# Side-chain requirements of an antibody Fv directed at a YueH family protein

A lone histidine sits among acidic and basic residues on a largely helical face of the target, a YueH family protein from Paenibacillus. All structures and effects on binding described here are computed, not measured.

Target sequence: MLDKPIYVRMALEMLQVNSFESLKDFGSIPVYFANDPYNMLCMIGIPDWRWSYLYSYSRPEEEEGKRLLEALSDRGGPLAVERAEKLAHEISDYMIRFTTTKLKKDY

Starting Fv: VH: EVQLLESGGGLVQPGGSLRLSCAASGFISIYDAYSWVRQAPGKGLEWVSAIIGSGGLTYYADSVKGRFTISRDNSKNTLYLQMNSLRAEDTAVYYCAKLGVFTRTIEFWGQGTLVTVSS VL: DIQMTQSPSSLSASVGDRVTITCRASQSIGNRVNWYQQKPGKAPKLLIYAASSLYSGVPSRFSGSGSGTDFTLTISSLQPEDFATYYCQQGYDYPLTFGQGTKVEIK

In silico complex, binder last:
């Protein structure tokens, strides 16, 4: 039986935060990334906007990237399509360099 | 299936201009990315430029920056490369390519169009 | 810019031989390597993406491996139709770059 403090500590070590150039006009909005390697998922959150997206590593990257773009830019999303395109690209680039590579190697 | 057909190649003098076109057909989305890749005779592949999404993001190789402009007309599903101040080293077959926005993988290539820059 | 250095620049091999082509990146690029085959007078064709993923319709004798800076394309049993030039390409950062190519000749 895993100790509750160990589980919480492991989850916090999987949390990453970044800010992106396409969001500078909004005052340096932080974007949070919480990897769940056992379920092949990453929770992406922008708490300032009460927005989140559950990114699946199980889908092909181009398909999931387009779904992320749609979630950022649809009628209920926080961004106009041009900025959503730029942010989706920046997030995908960040995940390739800092989150996705570590996860894919382990699984 | 995506199909890409280049046109507009030909012979041009140094310092001249030429505009390449690439007609895209099949499943085409405003979220797609496109690229130009060139190959000088007997040489390897050289990436030239990319345009991403609705055309808000463009990228260029240093060798063409300031001289070449990539653009797209979404109503016509057509990609363009405006080439100005052409030099002999721009002589190549130019390929139109569909680029994965997130993978940066080139899945679909056109047949190529030859540009010759010679006096 | 990220340079991709291929080795060898050319090779000759017999039908049935195992052929190995290597590609080295000037910096770590995760798994962001694609491999292409080009026959004379034809446009390139995608073989391998994300370092090791076989593109649809590509024969299983082709495989890719590696991560970070060192990548390998392997043809397990060379066939007459594999006479071509092979290129690696990094998809990690703009400008995108190709290796200089490896010409494979059948003895």
């Amino acid at each position: 039986m895993l100790d509750k403090p160990i589980y919480v500590r492991m989850a916090l070590e999987m949390l990453q935060v970044n800010s992106f150039e396409s969001l500078k006009d909004f005052g340096s909005i932080p974007v949070y990334f919480a990897n769940d390697p056992y379920n092949m998922l990453c929770m992406i959150g922008i708490p300032d906007w009460r927005w989140s997206y559950l990114y699946s590593y199980s889908r092909p990257e181009e398909e999931e990237g387009k779904r992320l773009l749609e979630a950022l830019s649809d009628r209920g999303g926080p961004l106009a399509v041009e900025r959503a395109e730029k942010l989706a690209h920046e997030i995908s680039d960040y995940m390739i360099r800092f989150t996705t590579t570590k996860l894919k190697k382990d699984y | 299936e995506v199909q890409l057909l280049e046109s507009g190649g030909g012979l041009v003098q140094p310092g001249g201009s030429l505009r390449l076109s690439c007609a895209a057909s099949g499943f085409i989305s405003i979220y797609d990315a496109y690229s130009w890749v060139r190959q000088a005779p007997g040489k390897g592949l050289e990436w030239v430029s990319a345009i991403i999404g609705s055309g808000g993001l463009t990228y260029y190789a240093d060798s063409v920056k300031g001289r070449f402009t990539i653009s797209r007309d979404n109503s016509k599903n057509t990609l363009y490369l405006q080439m100005n101040s052409l030099r002999a080293e721009d002589t190549a077959v130019y390929y139109c390519a569909k680029l994965g926005v997130f993978t940066r993988t080139i899945e679909f290539w056109g047949q190529g169009t030859l540009v010759t820059v010679s006096s | 810019d990220i340079q991709m250095t291929q080795s060898p620049s050319s090779l000759s091999a017999s039908v049935g031989d195992r052929v190995t082509i290597t590609c080295r990146a000037s910096q770590s690029i995760g798994n962001r390597v694609n491999w292409y085959q080009q026959k004379p007078g034809k446009a390139p064709k995608l073989l391998i993406y994300a370092a090791s993923s076989l593109y649809s319709g590509v024969p299983s004798r082709f495989s890719g491996s590696g991560s970070g800076t060192d990548f390998t394309l392997t043809i397990s049993s060379l066939q007459p139709e594999d006479f071509a030039t092979y290129y690696c390409q990094q998809g990690y950062d703009y400008p995108l770059t190709f290796g200089q190519g490896t010409k494979v000749e059948i003895k």

Numbering is sequential along each chain, and residues without a heavy-chain or light-chain label belong to the target. Each variant is built on, and compared with, the current lead, initially the starting Fv.

1. Heavy-chain I30Q/Y31Q/G100E replaces two CDR-H1 residues without steady target contacts and a CDR-H3 glycine that grazes Glu62. The variant's predicted grip on the target loosens. No reliable pose emerges; placing a carboxylate near Glu62 may contribute.

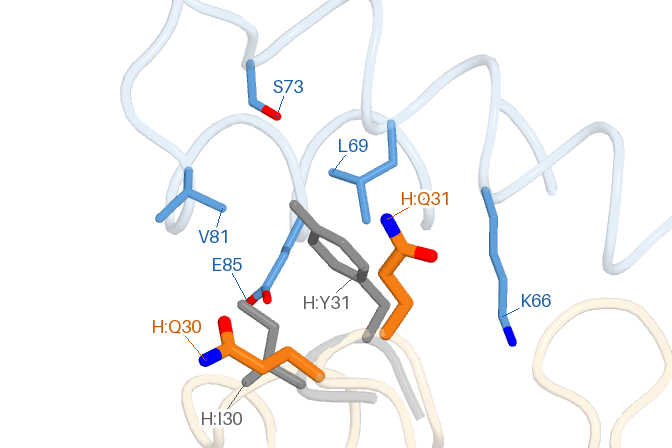
Heavy-chain Y31Q/I30Q on the earlier pose near Lys66 and Leu69, with old side chains gray, new ones orange and target residues blue. The close-ups each come from a single predicted structure, whose polar contacts are dashed; some don't hold up in repeat predictions, and the text doesn't count them.

2. Heavy-chain F102T/R104E alters CDR-H3, where the phenylalanine lies against Glu61, Glu62, Gly65, Ala88 and Ser92 and the arginine hydrogen-bonds to His89. The computed effect on binding is negative. The pose becomes uncertain, plausibly through lost aromatic packing, charge reversal beside an acidic surface, or both.

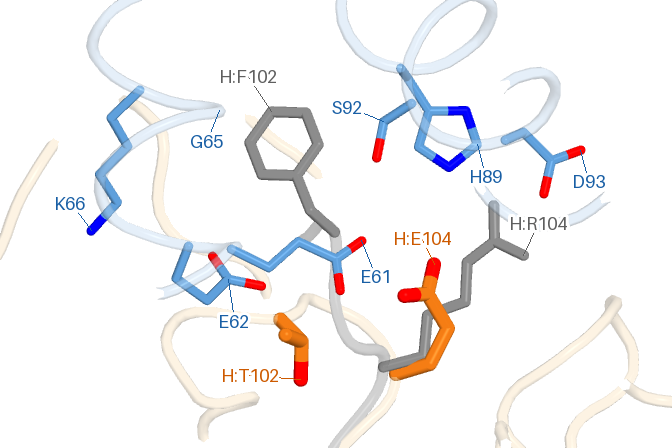
Heavy-chain F102T/R104E on the earlier pose, with Glu62, His89 and Asp93.

3. Heavy-chain V101A/F102I/T103Y changes consecutive residues whose backbones hydrogen-bond to Glu62, as does the threonine side chain. The combination is predicted to be unfavorable. The Fv cannot be placed confidently, perhaps because the reshaped loop no longer cradles that glutamate.

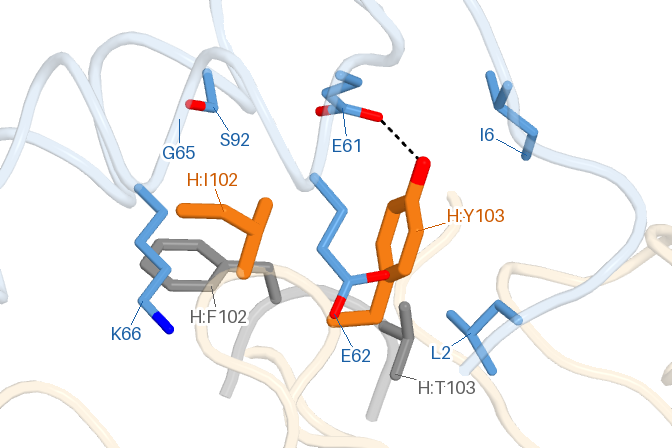
Heavy-chain F102I/T103Y with Glu61, Glu62 and Lys66.

4. Heavy-chain G100R with light-chain Y92H replaces residues that only brush Glu62 and Asp93, respectively. According to the prediction, the variant binds worse than the current lead. Its placement is unresolved, which such marginal contacts do not explain.

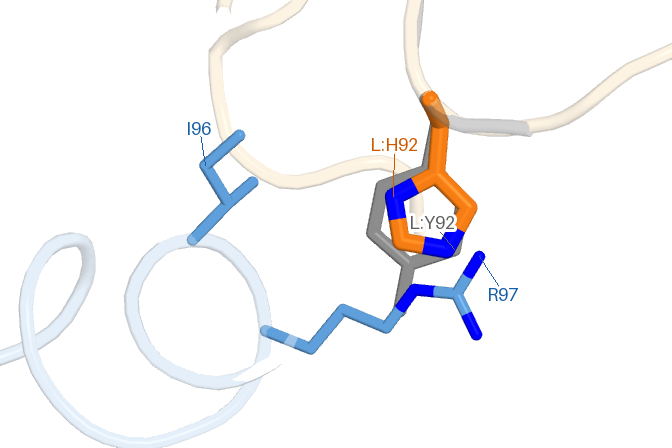
Light-chain Y92H on the earlier pose, beside Ile96 and Arg97.

5. Heavy-chain L57I/V101S changes a CDR-H2 leucine without steady contacts and the valine whose backbone binds Glu62. Our model suggests that the pair greatly enhances recognition, and it becomes the current lead. In a shifted pose, the isoleucine rests on Glu85 and Lys86, while the serine keeps the backbone bond and both packs against and hydrogen-bonds to His89. Heavy-chain Arg104 gives up its bond to His89, and heavy-chain Tyr31 gains contact with Lys66. A small hydroxyl probably suits the imidazole, although either substitution could drive the gain.

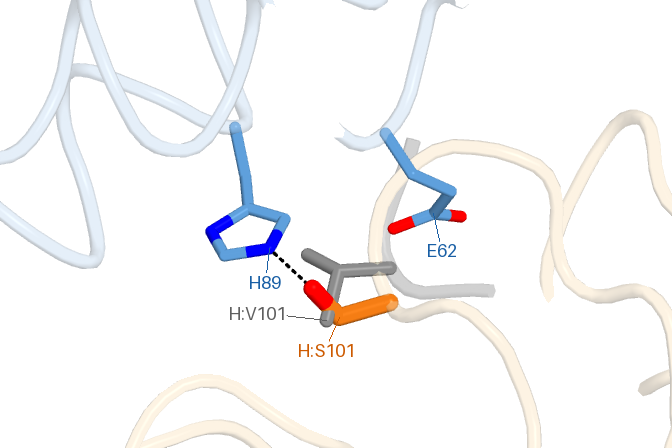
Heavy-chain V101S with Glu62 and His89.

6. Heavy-chain S54K/F102Q removes a serine hydrogen-bonded to Glu85 and the ring now bridging Glu62, Gly65 and Lys66 to Ala88, His89 and Ser92. The modelled grip loosens sharply. No dependable pose remains; flexible polar side chains may replace neither the short hydrogen bond nor the flat packing surface.

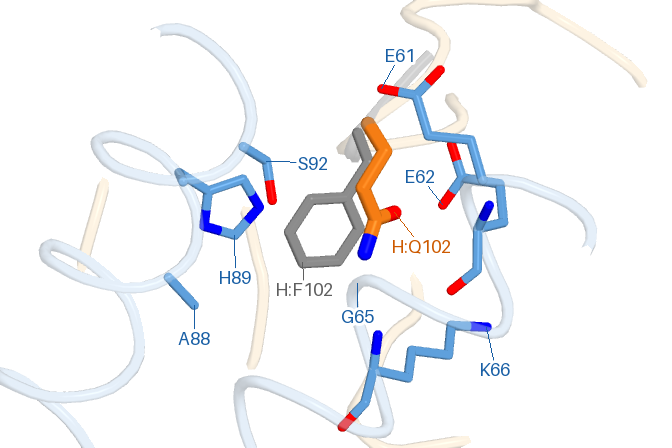
Heavy-chain F102Q on the earlier pose, among Glu62, Gly65, Ala88 and Ser92.

7. Heavy-chain R104N replaces the arginine, which now forms a salt bridge with Asp93. The predicted effect on binding is strongly negative. This substitution alone leaves the pose undetermined, probably because asparagine lacks both the charge and the reach to pair with the aspartate.

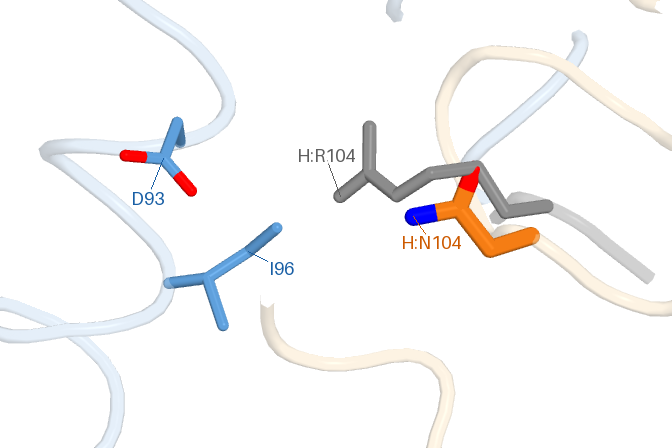
Heavy-chain R104N with Asp93 and Ile96.

8. Heavy-chain Y31K/G100V changes the tyrosine lying on Lys66 and Leu69 and the glycine near Glu62. The pair is computed to be highly unfavorable. The complex has no trustworthy arrangement; the new lysine may repel Lys66, or a β-branched valine may strain CDR-H3.

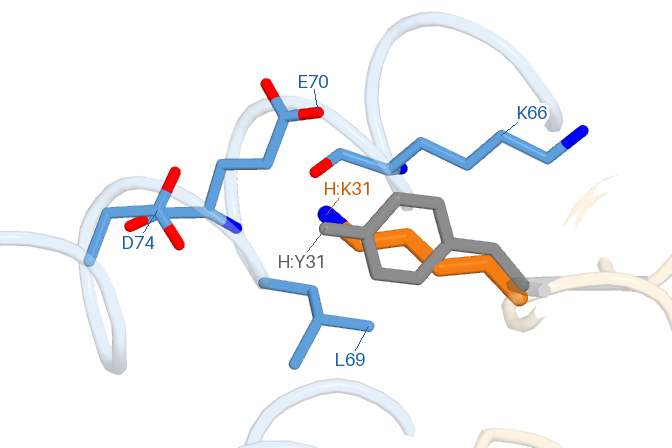
Heavy-chain Y31K on the earlier pose, near Lys66, Leu69 and Glu70.

9. Heavy-chain G53I/S54D/F102L alters the glycine skimming Glu85, the serine bonded to it, and the central phenylalanine. According to the prediction, the variant binds far worse than the current lead. It finds no settled pose. Aspartate facing Glu85 is a likely liability, though added bulk or the missing ring could also matter.

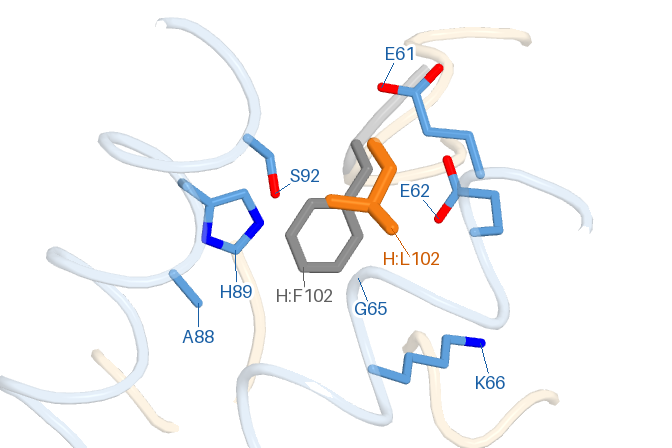
Heavy-chain F102L on the earlier pose, with Glu62, Gly65 and His89.

10. Heavy-chain I52Y/S101T replaces two residues that touch His89, the serine also by a hydrogen bond. Our model suggests that this severely hinders recognition. The pose shifts: tyrosine still meets His89, but threonine retains only the backbone bond to Glu62. Extra bulk from either residue may displace the hydroxyl from the histidine.

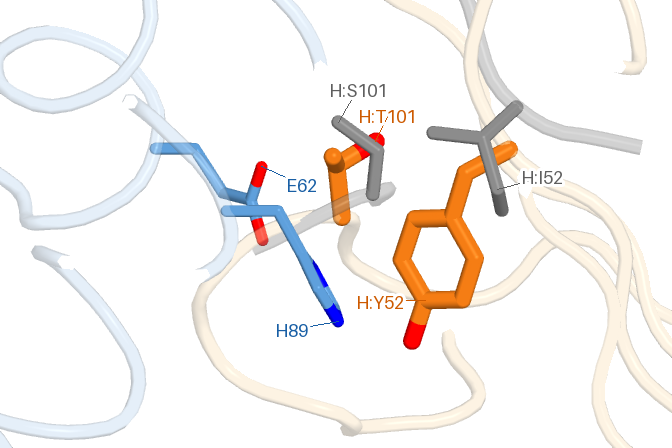
Heavy-chain S101T/I52Y with Glu62 and His89.

11. Heavy-chain T103K with light-chain R32V removes a threonine hydrogen-bonded to Glu62 and an arginine that pairs with Glu61 and leans on Ile96. The expected grip loosens greatly. No convincing pose is found, suggesting that a nearby lysine cannot make up for specific bonds to these glutamates.

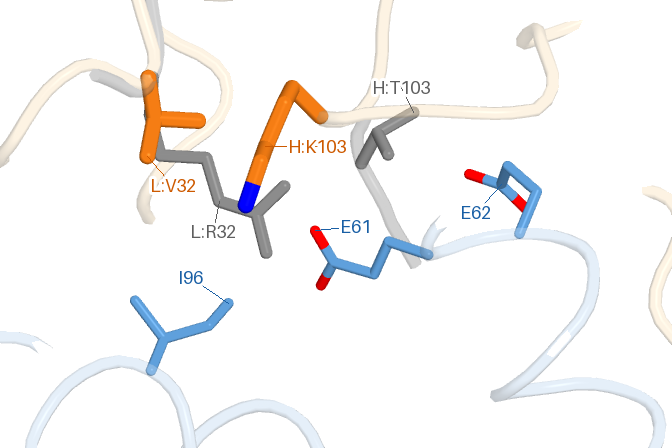
Heavy-chain T103K and light-chain R32V on the earlier pose, with Glu61, Glu62 and Ile96.

12. Heavy-chain G100L with light-chain G30I/D93E changes the glycine bordering Glu62 and two residues lacking steady contacts. The computed effect on binding is positive, and this variant becomes the current lead. Leucine packs against Glu62 as heavy-chain Thr103 loses its packing there, isoleucine meets Ile96, and the new glutamate just reaches Arg97. Added nonpolar contact is a plausible cause, but the contributions are not separable.

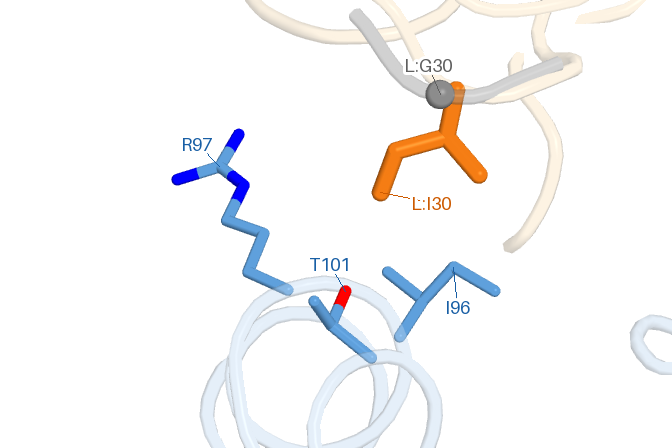
Light-chain G30I with Ile96 and Arg97.

13. Heavy-chain I52L exchanges an isoleucine that now only grazes Glu85 and His89 for its isomer. The substitution is predicted to be favorable and is carried forward. Leucine packs on both residues, while heavy-chain Gly53 gains a backbone hydrogen bond to Glu85 and heavy-chain Ile57 reaches Glu82. Moving the branch outward apparently lets CDR-H2 sit closer to the helix.

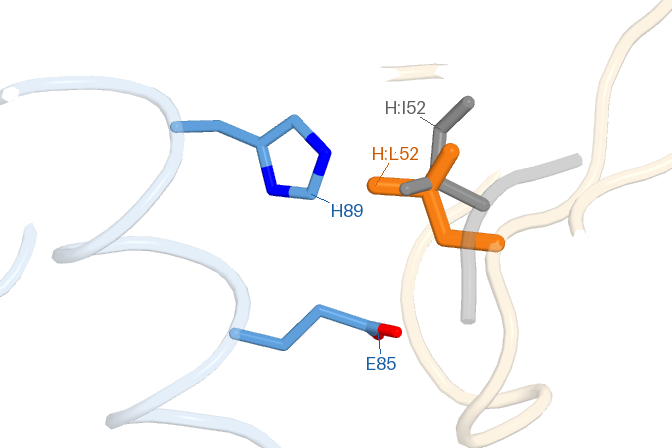
Heavy-chain I52L with Glu85 and His89.

14. Heavy-chain I57E with light-chain R32E/E93D changes the isoleucine covering Glu82, Glu85 and Lys86, the arginine paired with Glu61, and the glutamate near Arg97. According to the prediction, the variant binds much worse than the current lead. Its position is indeterminate, probably because both new glutamates face acidic target residues.

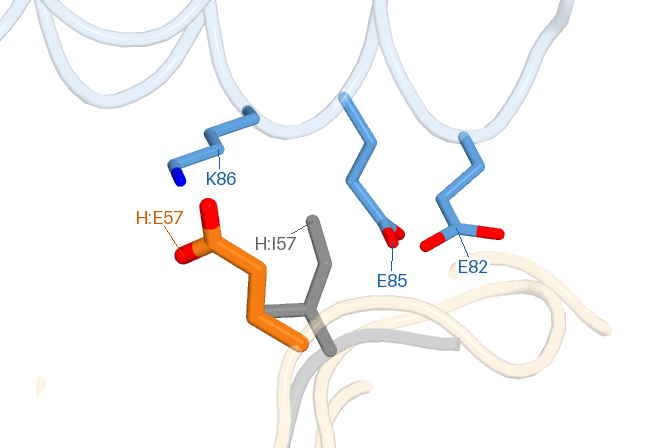
Heavy-chain I57E on the earlier pose, with Glu82, Glu85 and Lys86.

15. Heavy-chain L52R replaces the leucine resting on Glu85 and His89. Our model suggests that it greatly hinders recognition. Arginine forms a salt bridge with Glu85 and a hydrogen bond to His89, and the light chain gains contacts with Asp93 and Ile96. However, heavy-chain Ser54 and Ile57 both lose hold of Glu85, so the new ion pair seems to cost more in loop fit than it returns.

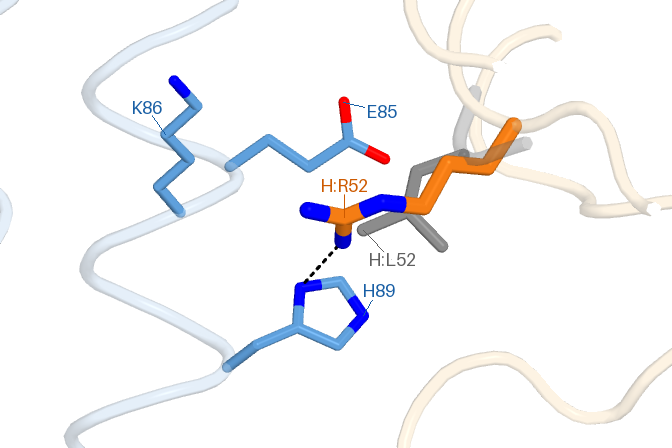
Heavy-chain L52R with Glu85, Lys86 and His89.

16. Heavy-chain D32E/I57R/R104H alters an aspartate now scarcely touching Lys66, the isoleucine over Glu82, Glu85 and Lys86, and the arginine paired with Asp93 near the like-charged Arg97. The predicted grip loosens drastically. No credible pose results. Losing the Asp93 salt bridge may suffice, as R104N suggests.

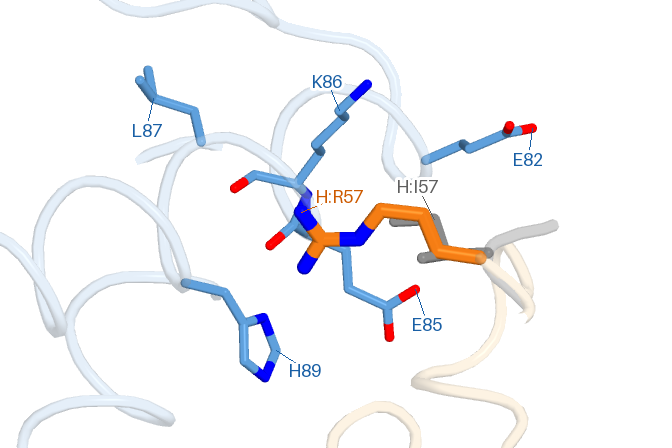
Heavy-chain I57R on the earlier pose, with Glu82, Glu85 and Lys86.

17. Heavy-chain G53S/F102L changes the glycine whose backbone binds Glu85 and the phenylalanine spanning the helices. The modelled effect on binding is strongly negative. The pose is again uncertain; leucine may underfill the ring's space, or serine may disturb the CDR-H2 turn.

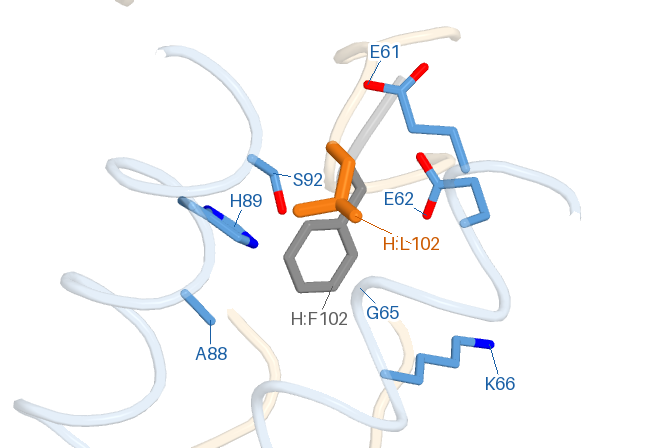
Heavy-chain F102L with Glu62, Gly65, Ala88 and Ser92.

18. Heavy-chain G56A with light-chain R32G/Y92D replaces a glycine at the edge of Glu82, the arginine on Glu61 and Ile96, and a tyrosine now packed against and hydrogen-bonded to Arg97. The combination is computed to be very unfavorable. Alanine meets Glu82 while heavy-chain Ile57 leaves it, the new glycine makes no steady contact, and aspartate only skims Asp93 and Arg97. The lost light-chain anchors probably outweigh the small added contact.

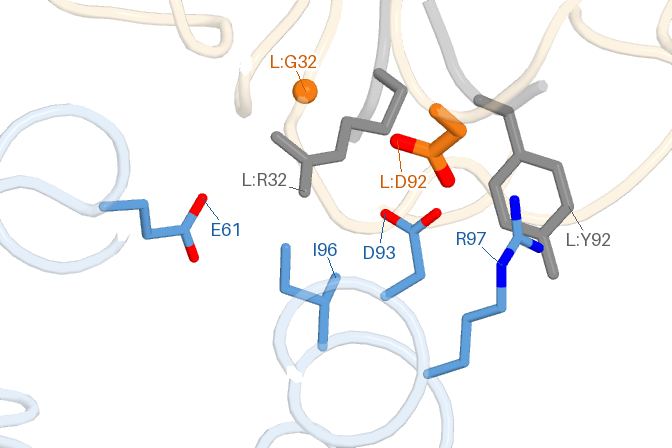
Light-chain Y92D/R32G with Glu61, Asp93, Ile96 and Arg97.

The best design overall is variant 13, carrying heavy-chain I52L/L57I/G100L/V101S and light-chain G30I/D93E. Its interface is modelled with confidence, and it is predicted to bind far better than the starting Fv.

Final sequence: VH: EVQLLESGGGLVQPGGSLRLSCAASGFISIYDAYSWVRQAPGKGLEWVSAILGSGGITYYADSVKGRFTISRDNSKNTLYLQMNSLRAEDTAVYYCAKLLSFTRTIEFWGQGTLVTVSS VL: DIQMTQSPSSLSASVGDRVTITCRASQSIINRVNWYQQKPGKAPKLLIYAASSLYSGVPSRFSGSGSGTDFTLTISSLQPEDFATYYCQQGYEYPLTFGQGTKVEIK

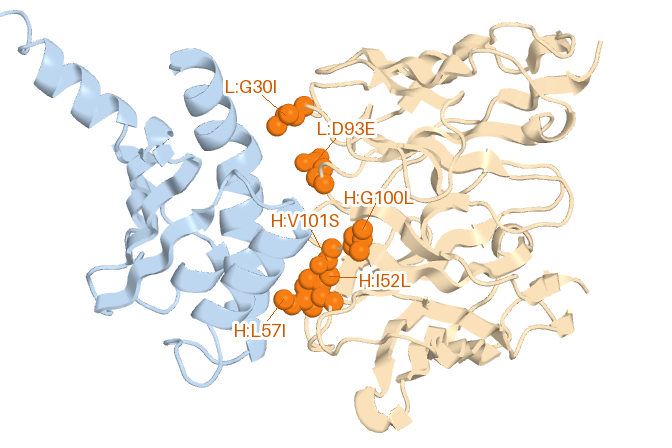
The final complex, with the target pale blue, the binder pale orange and side chains that differ from the start as orange spheres.

The predictions favor a CDR-H3 that bonds to Glu62 through its backbone and heavy-chain Thr103, lays heavy-chain Phe102 between the helices, offers His89 the small hydroxyl of heavy-chain Ser101, and reaches Asp93 with heavy-chain Arg104. Every variant lacking that phenylalanine fares worse, although none changes it alone. Around Glu85, they favor aliphatic heavy-chain Leu52 and Ile57 flanking the small hydrogen-bonding Gly53 and Ser54 of the same loop. Light-chain Arg32 supplies a positive charge for Glu61, while light-chain Ile30 and Tyr92 cover Ile96 and Arg97. Heavy-chain Leu100 and Tyr31 add packing on Glu62 and Leu69.

The predictions argue against removing the salt bridges, facing the target's glutamates with carboxylates, and crowding His89. Although the site is highly charged, they favor close nonpolar packing around the existing polar bonds over added charges, even one that forms a new salt bridge.